User: The target is a copper-binding protein MbnP-like domain-containing protein from unclassified Flavobacteriales.

Target sequence: MKYFFALFIFFTFFNSCDTEDKIKISLEFRHFIDEENLELNSLIYTNSSQETYSIQRLLYVVSDIKFHCENGETVSLPKYHFVNLDNLDSSILENISLPSFCTSISFTFGFSGAENSSNLYLNESDNFHNLMFWPDIIGGGYHYLKLEGKYYNSNQEEQFYNTHTGSLNGIDYSFDYEFIINETNFSTVYVDLNINNFYNNPIYSFEEYGSGIMQNEAAQQNIFNNLNDVFSIETN

Starting nanobody, numbered sequentially: QVQLQESGGGLVQAGGSLRLSCVASGRLGTDGLLVWFRQAPGKERKFVAAIIGDRDFYAESVKGRFTISRDNAKNTVHLQMNSLKPEDTAVYYCHSFGDWPRGDYWGKGTQVTVSS

Predicted complex (target, then binder):
């Protein structure tokens, strides 16, 4: 009667807990003319050629959006992001799940190389194909930019301008960006577009190129050469 | 402000011809892209033909049968449709990319019906 020595063999099972929390962030595209918020349909802006102009319509696409994170982890967003200022909801991409530390964001203005293929996005619900297709005879694929408005010419007459860009005659006018994320605690990455920088450094003149540039290699090249500083980022 | 108005549709027998017109009520850019699309009942809207400056191009299904042309003095684009087939039956829409209008200005279209 009394005293069993039970040999306790402790099998410690460590359950693998998820030790890394993911954060949820938004990507928001914001639009400026230098230090001012964009106001559509106002003939009040001045480019580096001293042409007074307005913005009446702005559509553009970015693709290959990636967050570069700790331990070489990369979070890639699908397809593309289409910004159309006729639909303000298009400026925000919500519910992006990231690891706790991401050190940079990269993206392409437009589509690079073989990713710029005609009819690839025929069935997208955002009407992207119908709004943005680029004719096969001049390069195929899609517009990167539709930036449209009015300006005063050298005779003070109102004229239209249409900065429509895309692949032209086998030349890829897309542009790749990478931006460092300096903060470790944020809920939004702002992608800021300074629209006036499309027309600055080198100087771009609406009157020199005329109302449409889709077939103008010199104008397409001028816009391409200006792309380095059109985007920047902030976090909150 | 540019508005686009399509006309010239109708009922035609297979092998027949129609000429569609797209008239702009505003100013068009000289290098602007003008496009004909078509939509068959219950189908997606599909590219037919486009003109930009003095260049034209066509969907494979209409190449050699359809001809797009532009009269800049009248702000008008035409689509000449020859050797029509029943599968060409659709509502035909004109759209401009190079100038006004905004991206949601698809006109009401013009009906083309090709009977066998």
């Amino acid at each position: 009667m009394k005293y069993f020595f039970a040999l306790f063999i402790f099998f410690t099972f460590f359950n693998s807990c998820d030790t890394e929390d993911k954060i949820k962030i938004s990507l928001e595209f914001r639009h400026f003319i230098d230090e001012e918020n964009l106001e559509l349909n106002s003939l009040i802006y001045t480019n580096s050629s001293q042409e007074t102009y307005s913005i009446q319509r702005l559509l553009y696409v970015v693709s290959d959006i990636k967050f570069h994170c700790e331990n070489g982890e990369t979070v890639s967003l699908p397809k593309y992001h289409f910004v159309n200022l006729d639909n303000l909801d298009s400026s925000i991409l919500e519910n992006i799940s990231l690891p706790s530390f991401c050190t940079s964001i990269s993206f392409t203005f437009g589509f690079s190389g073989a990713e710029n293929s005609s009819n690839l996005y025929l069935n997208e619900s955002d009407n992207f194909h119908n709004l943005m297709f680029w004719p096969d005879i001049i390069g195929g694929g899609y517009h990167y930019l539709k930036l449209e408005g009015k300006y005063y010419n050298s005779n003070q007459e109102e004229q239209f301008y249409n900065t429509h860009t895309g692949s032209l005659n086998g030349i890829d006018y897309s542009f790749d960006y990478e931006f460092i994320i300096n903060e470790t605690n944020f809920s939004t990455v702002y992608v800021d577009l300074n629209i006036n920088n499309f027309y600055n450094n080198p100087i771009y003149s609406f009157e020199e190129y005329g109302s449409g540039i889709m077939q103008n290699e010199a104008a397409q090249q001028n816009i391409f050469n200006n792309l380095n500083d059109v985007f920047s980022i902030e976090t909150n | 402000q540019v508005q686009l108005q399509e006309s010239g549709g109708g009922l035609v027998q297979a092998g027949g011809s129609l000429r569609l017109s797209c008239v702009a009520s505003g100013r068009l850019g000289t290098d602007g892209l003008l496009v004909w699309f078509r939509q068959a009942p219950g189908k997606e809207r599909k590219f037919v033909a486009a003109i930009i400056g003095d260049r034209d191009f066509y969907a494979e299904s209409v190449k050699g049968r359809f001809t797009i042309s532009r009269d800049n003095a009248k702000n008008t684009v035409h689509l000449q449709m020859n050797s029509l087939k029943p599968e060409d039956t659709a509502v035909y829409y004109c759209h401009s990319f190079g100038d006004w209008p905004r991206g949601d200005y698809w006109g009401k279209g013009t009906q083309v019906t090709v009977s066998s």

All structures and binding outcomes here are computational estimates, not measurements.

Say whether mutating the binder with D31R and G53A hurts or helps binding.

Advisor: It is predicted to hurt. Neither version settles into a reliable pose, so contacts cannot explain why. The starting design remains the parent sequence.

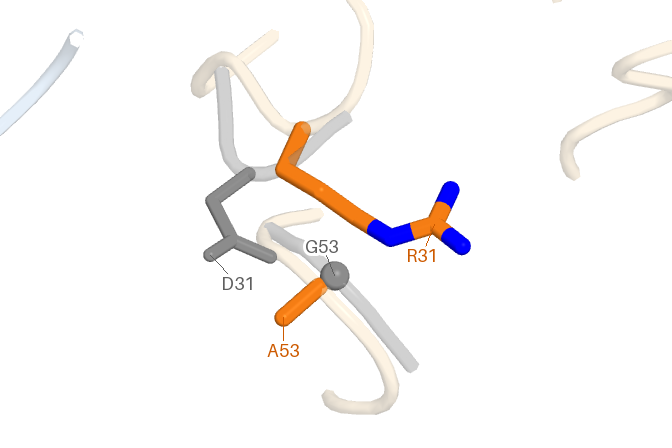
D31R and G53A, with the old binder overlaid on the new pose and no target residue near enough to draw; close-ups show old side chains gray, new ones orange and target residues blue. These views use one predicted model apiece and draw its polar contacts as dashes; the description keeps to bonds found in a majority of the models.

User: Do I51M and F97D render the binder less effective?

Advisor: No, far more effective in the predictions, and a credible pose emerges. D97 in CDR3 forms a salt bridge with target K146, despite the like charge of nearby target E148. M51 in CDR2 makes no consistent contact. The charge pair plausibly anchors the loop, though the mutations are not separated. This mutant becomes the parent sequence.

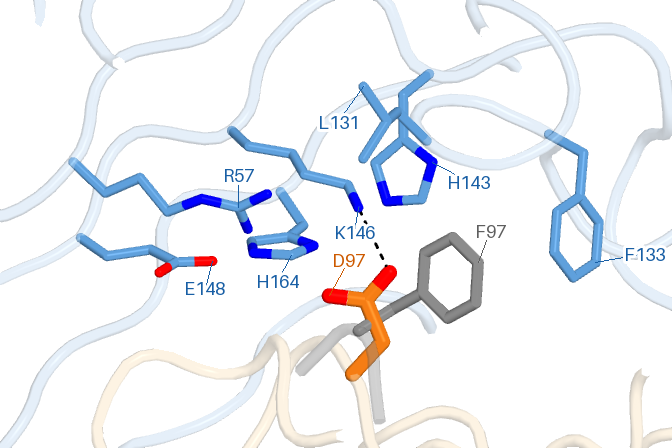
F97D, with target residues including K146 and E148.

User: Would F57S with W100E damage the interface?

Advisor: No, the pair is predicted to benefit binding. In CDR2, F57 rests against target F133 and P135, whereas S57 lies against target I137. In CDR3, W100 only grazes target N162, while E100 sits against target F160. Shedding bulky rings may let the loops seat better. Both mutations carry forward.

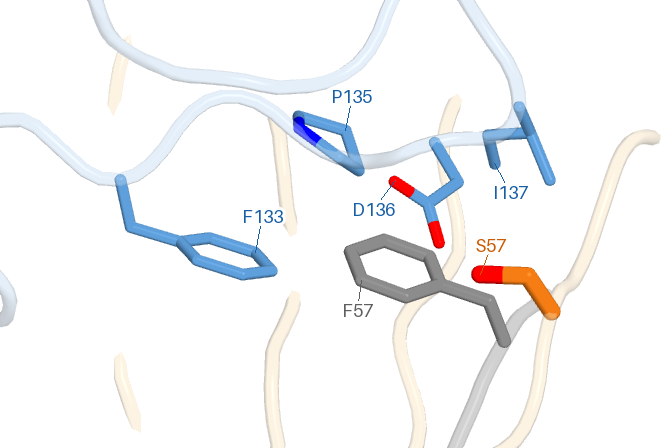
F57S, with target F133, P135, D136 and I137.

User: Do L33W and G98V improve or worsen binding?

Advisor: They worsen predicted binding. In CDR1, W33 keeps leucine's contacts with target F133 and M214 but loses P135. G98 in CDR3 skims target N162, H164 and the S211–M214 loop, while V98 has no stable contact. Binder T30 and D31 gain hydrogen bonds to that loop, but binder D99 loses its bond to S211. Either larger side chain may disturb the fit. The parent sequence stays.

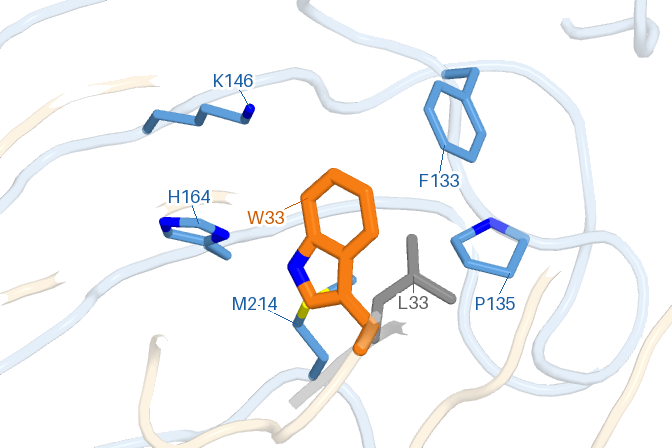
L33W, with target residues including F133, P135 and M214.

User: Give me a call on D97F with D104N: keep, cut, or indifferent?

Advisor: Cut; modelled binding worsens sharply. F97 leans on target F133 instead of pairing with target K146. Also in CDR3, N104 trades a salt bridge with target R57 for a hydrogen bond to K146. Neutral side chains probably serve this positively charged patch poorly.

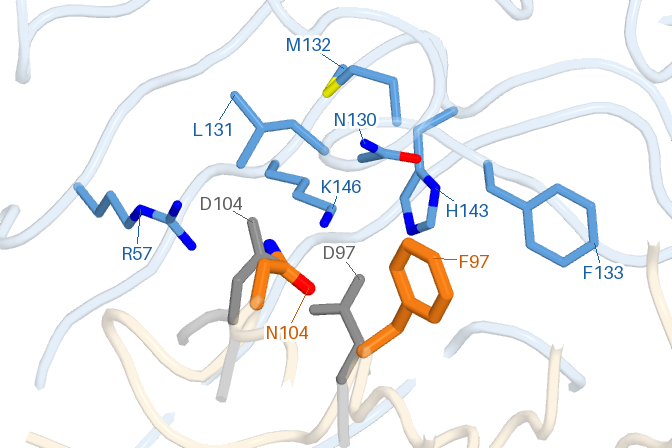
D97F and D104N, with target residues including R57, F133 and K146.

User: Does V35W hurt or help?

Advisor: Neither, according to the predictions. Both side chains at this CDR1 position contact target F133. With tryptophan, binder L33 loses its hold on F133 and binder D104 loses its salt bridge with target R57, perhaps offsetting any gain from the larger ring. V35 stays.

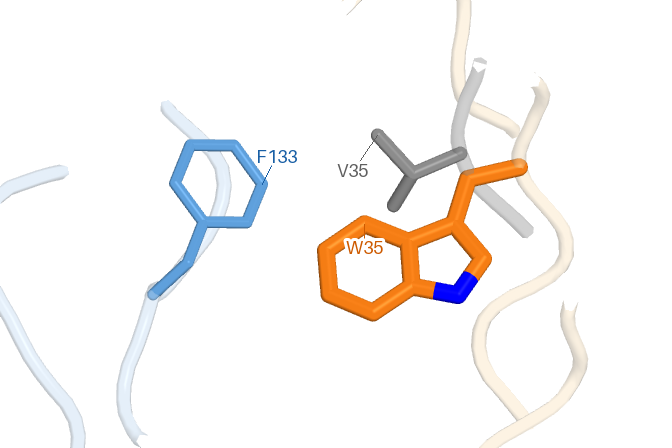
V35W, with target F133.

User: Do D56T and R102G make the binder less effective?

Advisor: No, it is expected to be more effective. CDR2 position 56 only brushes target I137 either way. In CDR3, R102 hydrogen-bonds to target Q56 and lies against target F160, while G102 lightly touches target E148, F160 and N162. Binder P101 now meets F160, so glycine may make room for it, though D56T could also contribute. This mutant is the new parent sequence.

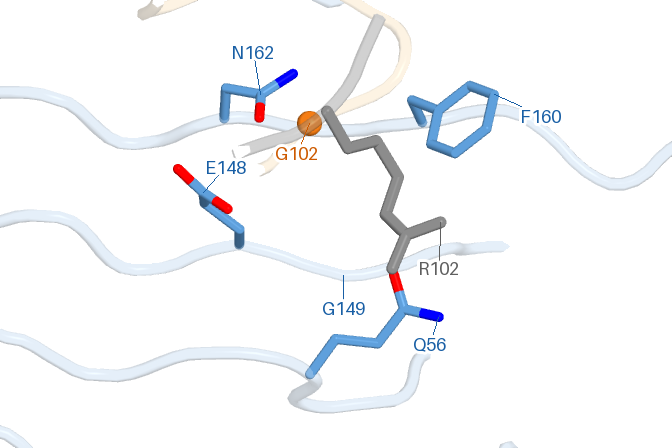
R102G, with target residues including Q56, E148 and F160.

User: Can you tell me whether I52L with D99G damages the interface?

Advisor: No, predicted binding holds. In CDR2, L52 retains target M214 and Q215, swaps I137 for I138, and adds a backbone hydrogen bond to Q215. In CDR3, G99 keeps the backbone bond to target N162 but gives up aspartate's bonds to target S211 and G212. Binder E100 now bonds to S211, which may compensate. The parent sequence is unchanged.

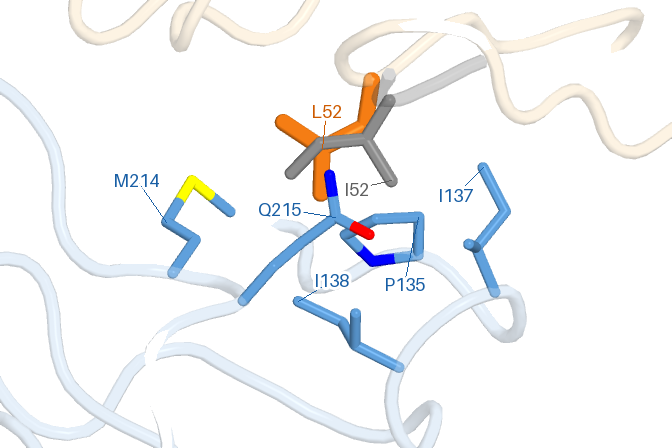
I52L, with target residues including I137, I138, M214 and Q215.

User: Is binding better or worse with D99E and G103L?

Advisor: Much worse, as modelled. E99 still reaches target N162 and S211 but lacks the hydrogen bonds to S211 and G212. Further along CDR3, L103 loses glycine's backbone bond to target E148 and finds no lasting contact. Longer side chains may not fit this closely seated loop. Both are dropped.

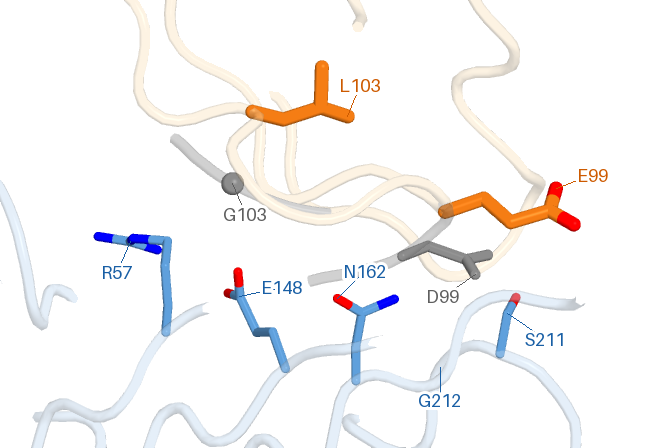
D99E and G103L, with target residues including E148, S211 and G212.

User: What is your call on G53S with G98A?

Advisor: Cut; predicted binding falls steeply. S53 in CDR2 turns a slight touch on target Q215 into a hydrogen bond. However, A98 retains only a faint contact with target N162, binder D99 loses target G212, and binder R55 loses its bond to target N169. Even a methyl group at 98 may displace CDR3, although S53 could share the blame.

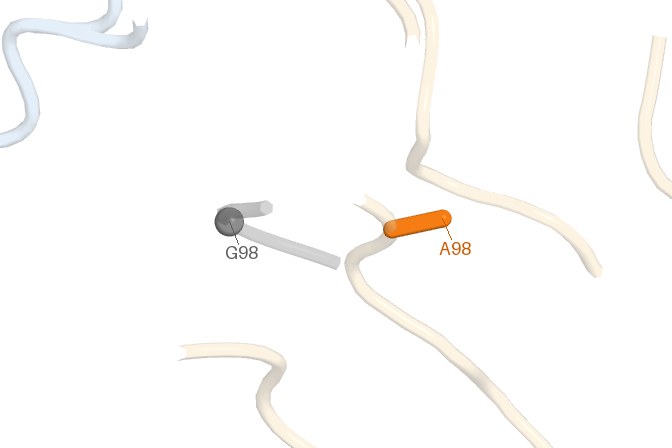
G98A, with the old binder overlaid on the new pose and no target residue near enough to draw.

User: Say whether G98A with D104P hurts or helps.

Advisor: It hurts in the predictions. A98 presses against target H164 but leaves the S211–M214 loop, and binder D99 loses its bond to S211. P104 contacts target L131 in place of aspartate's salt bridges with target R57 and K146. Lost charge pairing and a shifted loop are both plausible causes. The parent sequence stands.

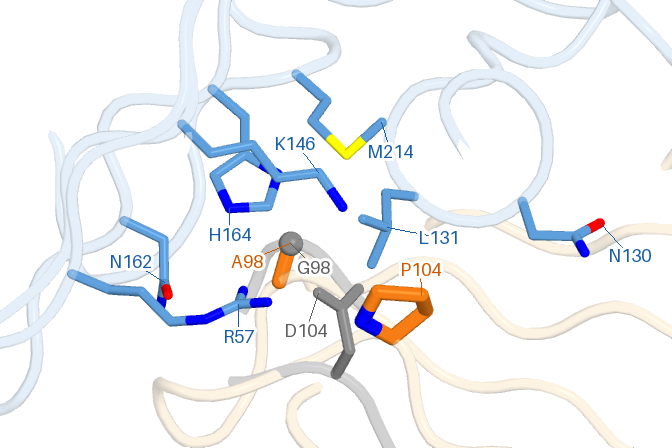
G98A and D104P, with target residues including R57, L131, K146 and H164.

User: Do G102L and G103R leave the binder less effective?

Advisor: Yes, it is predicted to be less effective. L102 loses glycine's light contacts. R103 replaces the backbone bond to target E148 with a salt bridge, hydrogen-bonds to target Q56 and N162, and lies against target F160. Yet binder P101 loses F160 and binder W106 loses target N130, suggesting that the new bonds cost fit elsewhere. Both glycines stay.

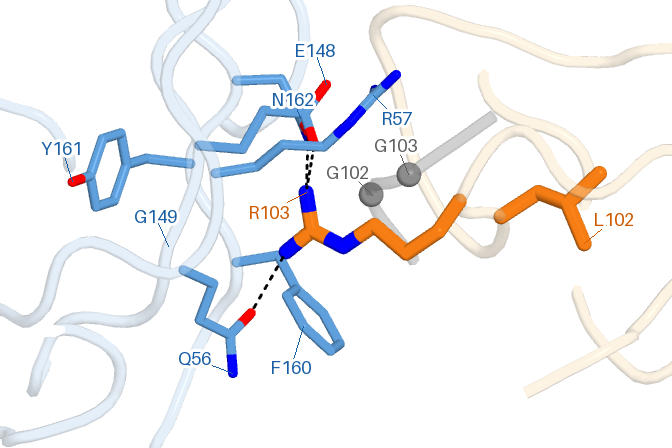
G102L and G103R, with target residues including Q56, E148, F160 and N162.

User: Would R55K damage the interface?

Advisor: No, computed binding holds. Lysine at this CDR2 position still lies against target I137 and hydrogen-bonds to target Q215. Arginine's additional bonds to target N169 and the I137 backbone disappear, so they seem dispensable. The parent sequence keeps R55.

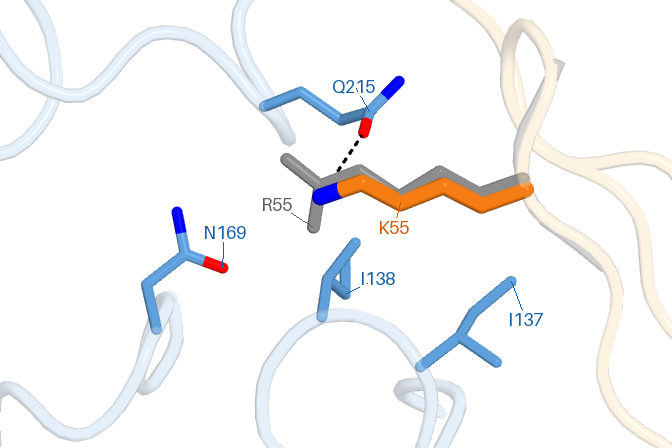
R55K, with target I137, I138, N169 and Q215.

User: Does S57G improve or worsen binding?

Advisor: It improves predicted binding. S57 rests against target I137, whereas G57 only grazes it, and binder R55 gains contact with target I138. Less bulk or more backbone freedom may help CDR2 settle, consistent with the earlier move from phenylalanine to serine. The mutation is kept.

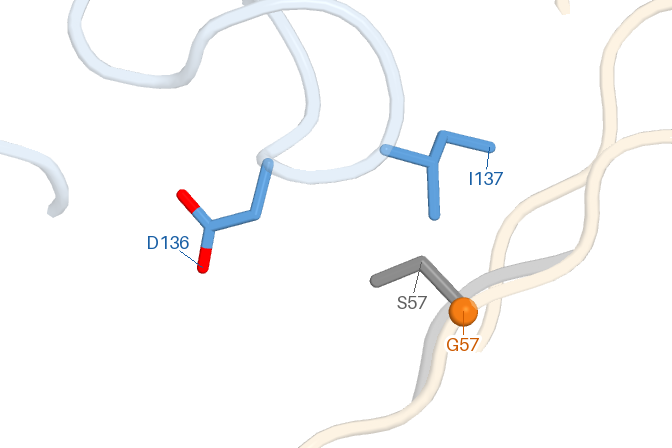
S57G, with target D136 and I137.

User: Which design is best overall, and what does this target want?

Advisor: The best carries I51M, D56T, F57G, F97D, W100E and R102G. It has a confidently modelled interface and far better predicted binding than the start.

Final sequence: QVQLQESGGGLVQAGGSLRLSCVASGRLGTDGLLVWFRQAPGKERKFVAAMIGDRTGYAESVKGRFTISRDNAKNTVHLQMNSLKPEDTAVYYCHSDGDEPGGDYWGKGTQVTVSS

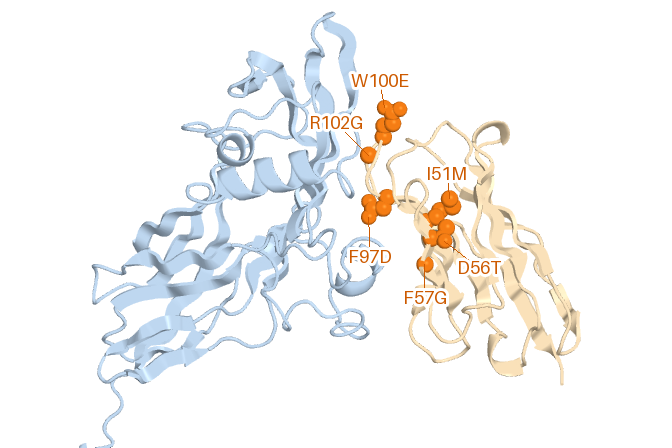
The final complex, with the target pale blue, the binder pale orange and side chains that differ from the start as orange spheres.

The predictions favor acidic side chains at binder 97 and 104, facing target K146 and R57. They favor hydrophobic cover for target F133, from binder L33, V35, F37 and F47, and for target M214, from binder L33 and I52. A long basic side chain at binder 55 reaches target I137 and Q215. Binder E100 and P101 lie against target F160, while binder D99 hydrogen-bonds to target S211 and G212.

They also favor glycine at binder 57, 98, 102 and 103, though only 57 is changed on its own. The changes to avoid are added bulk at these positions and loss of the acidic pair, since new contacts need not improve predicted binding when they disturb the fit of the loops.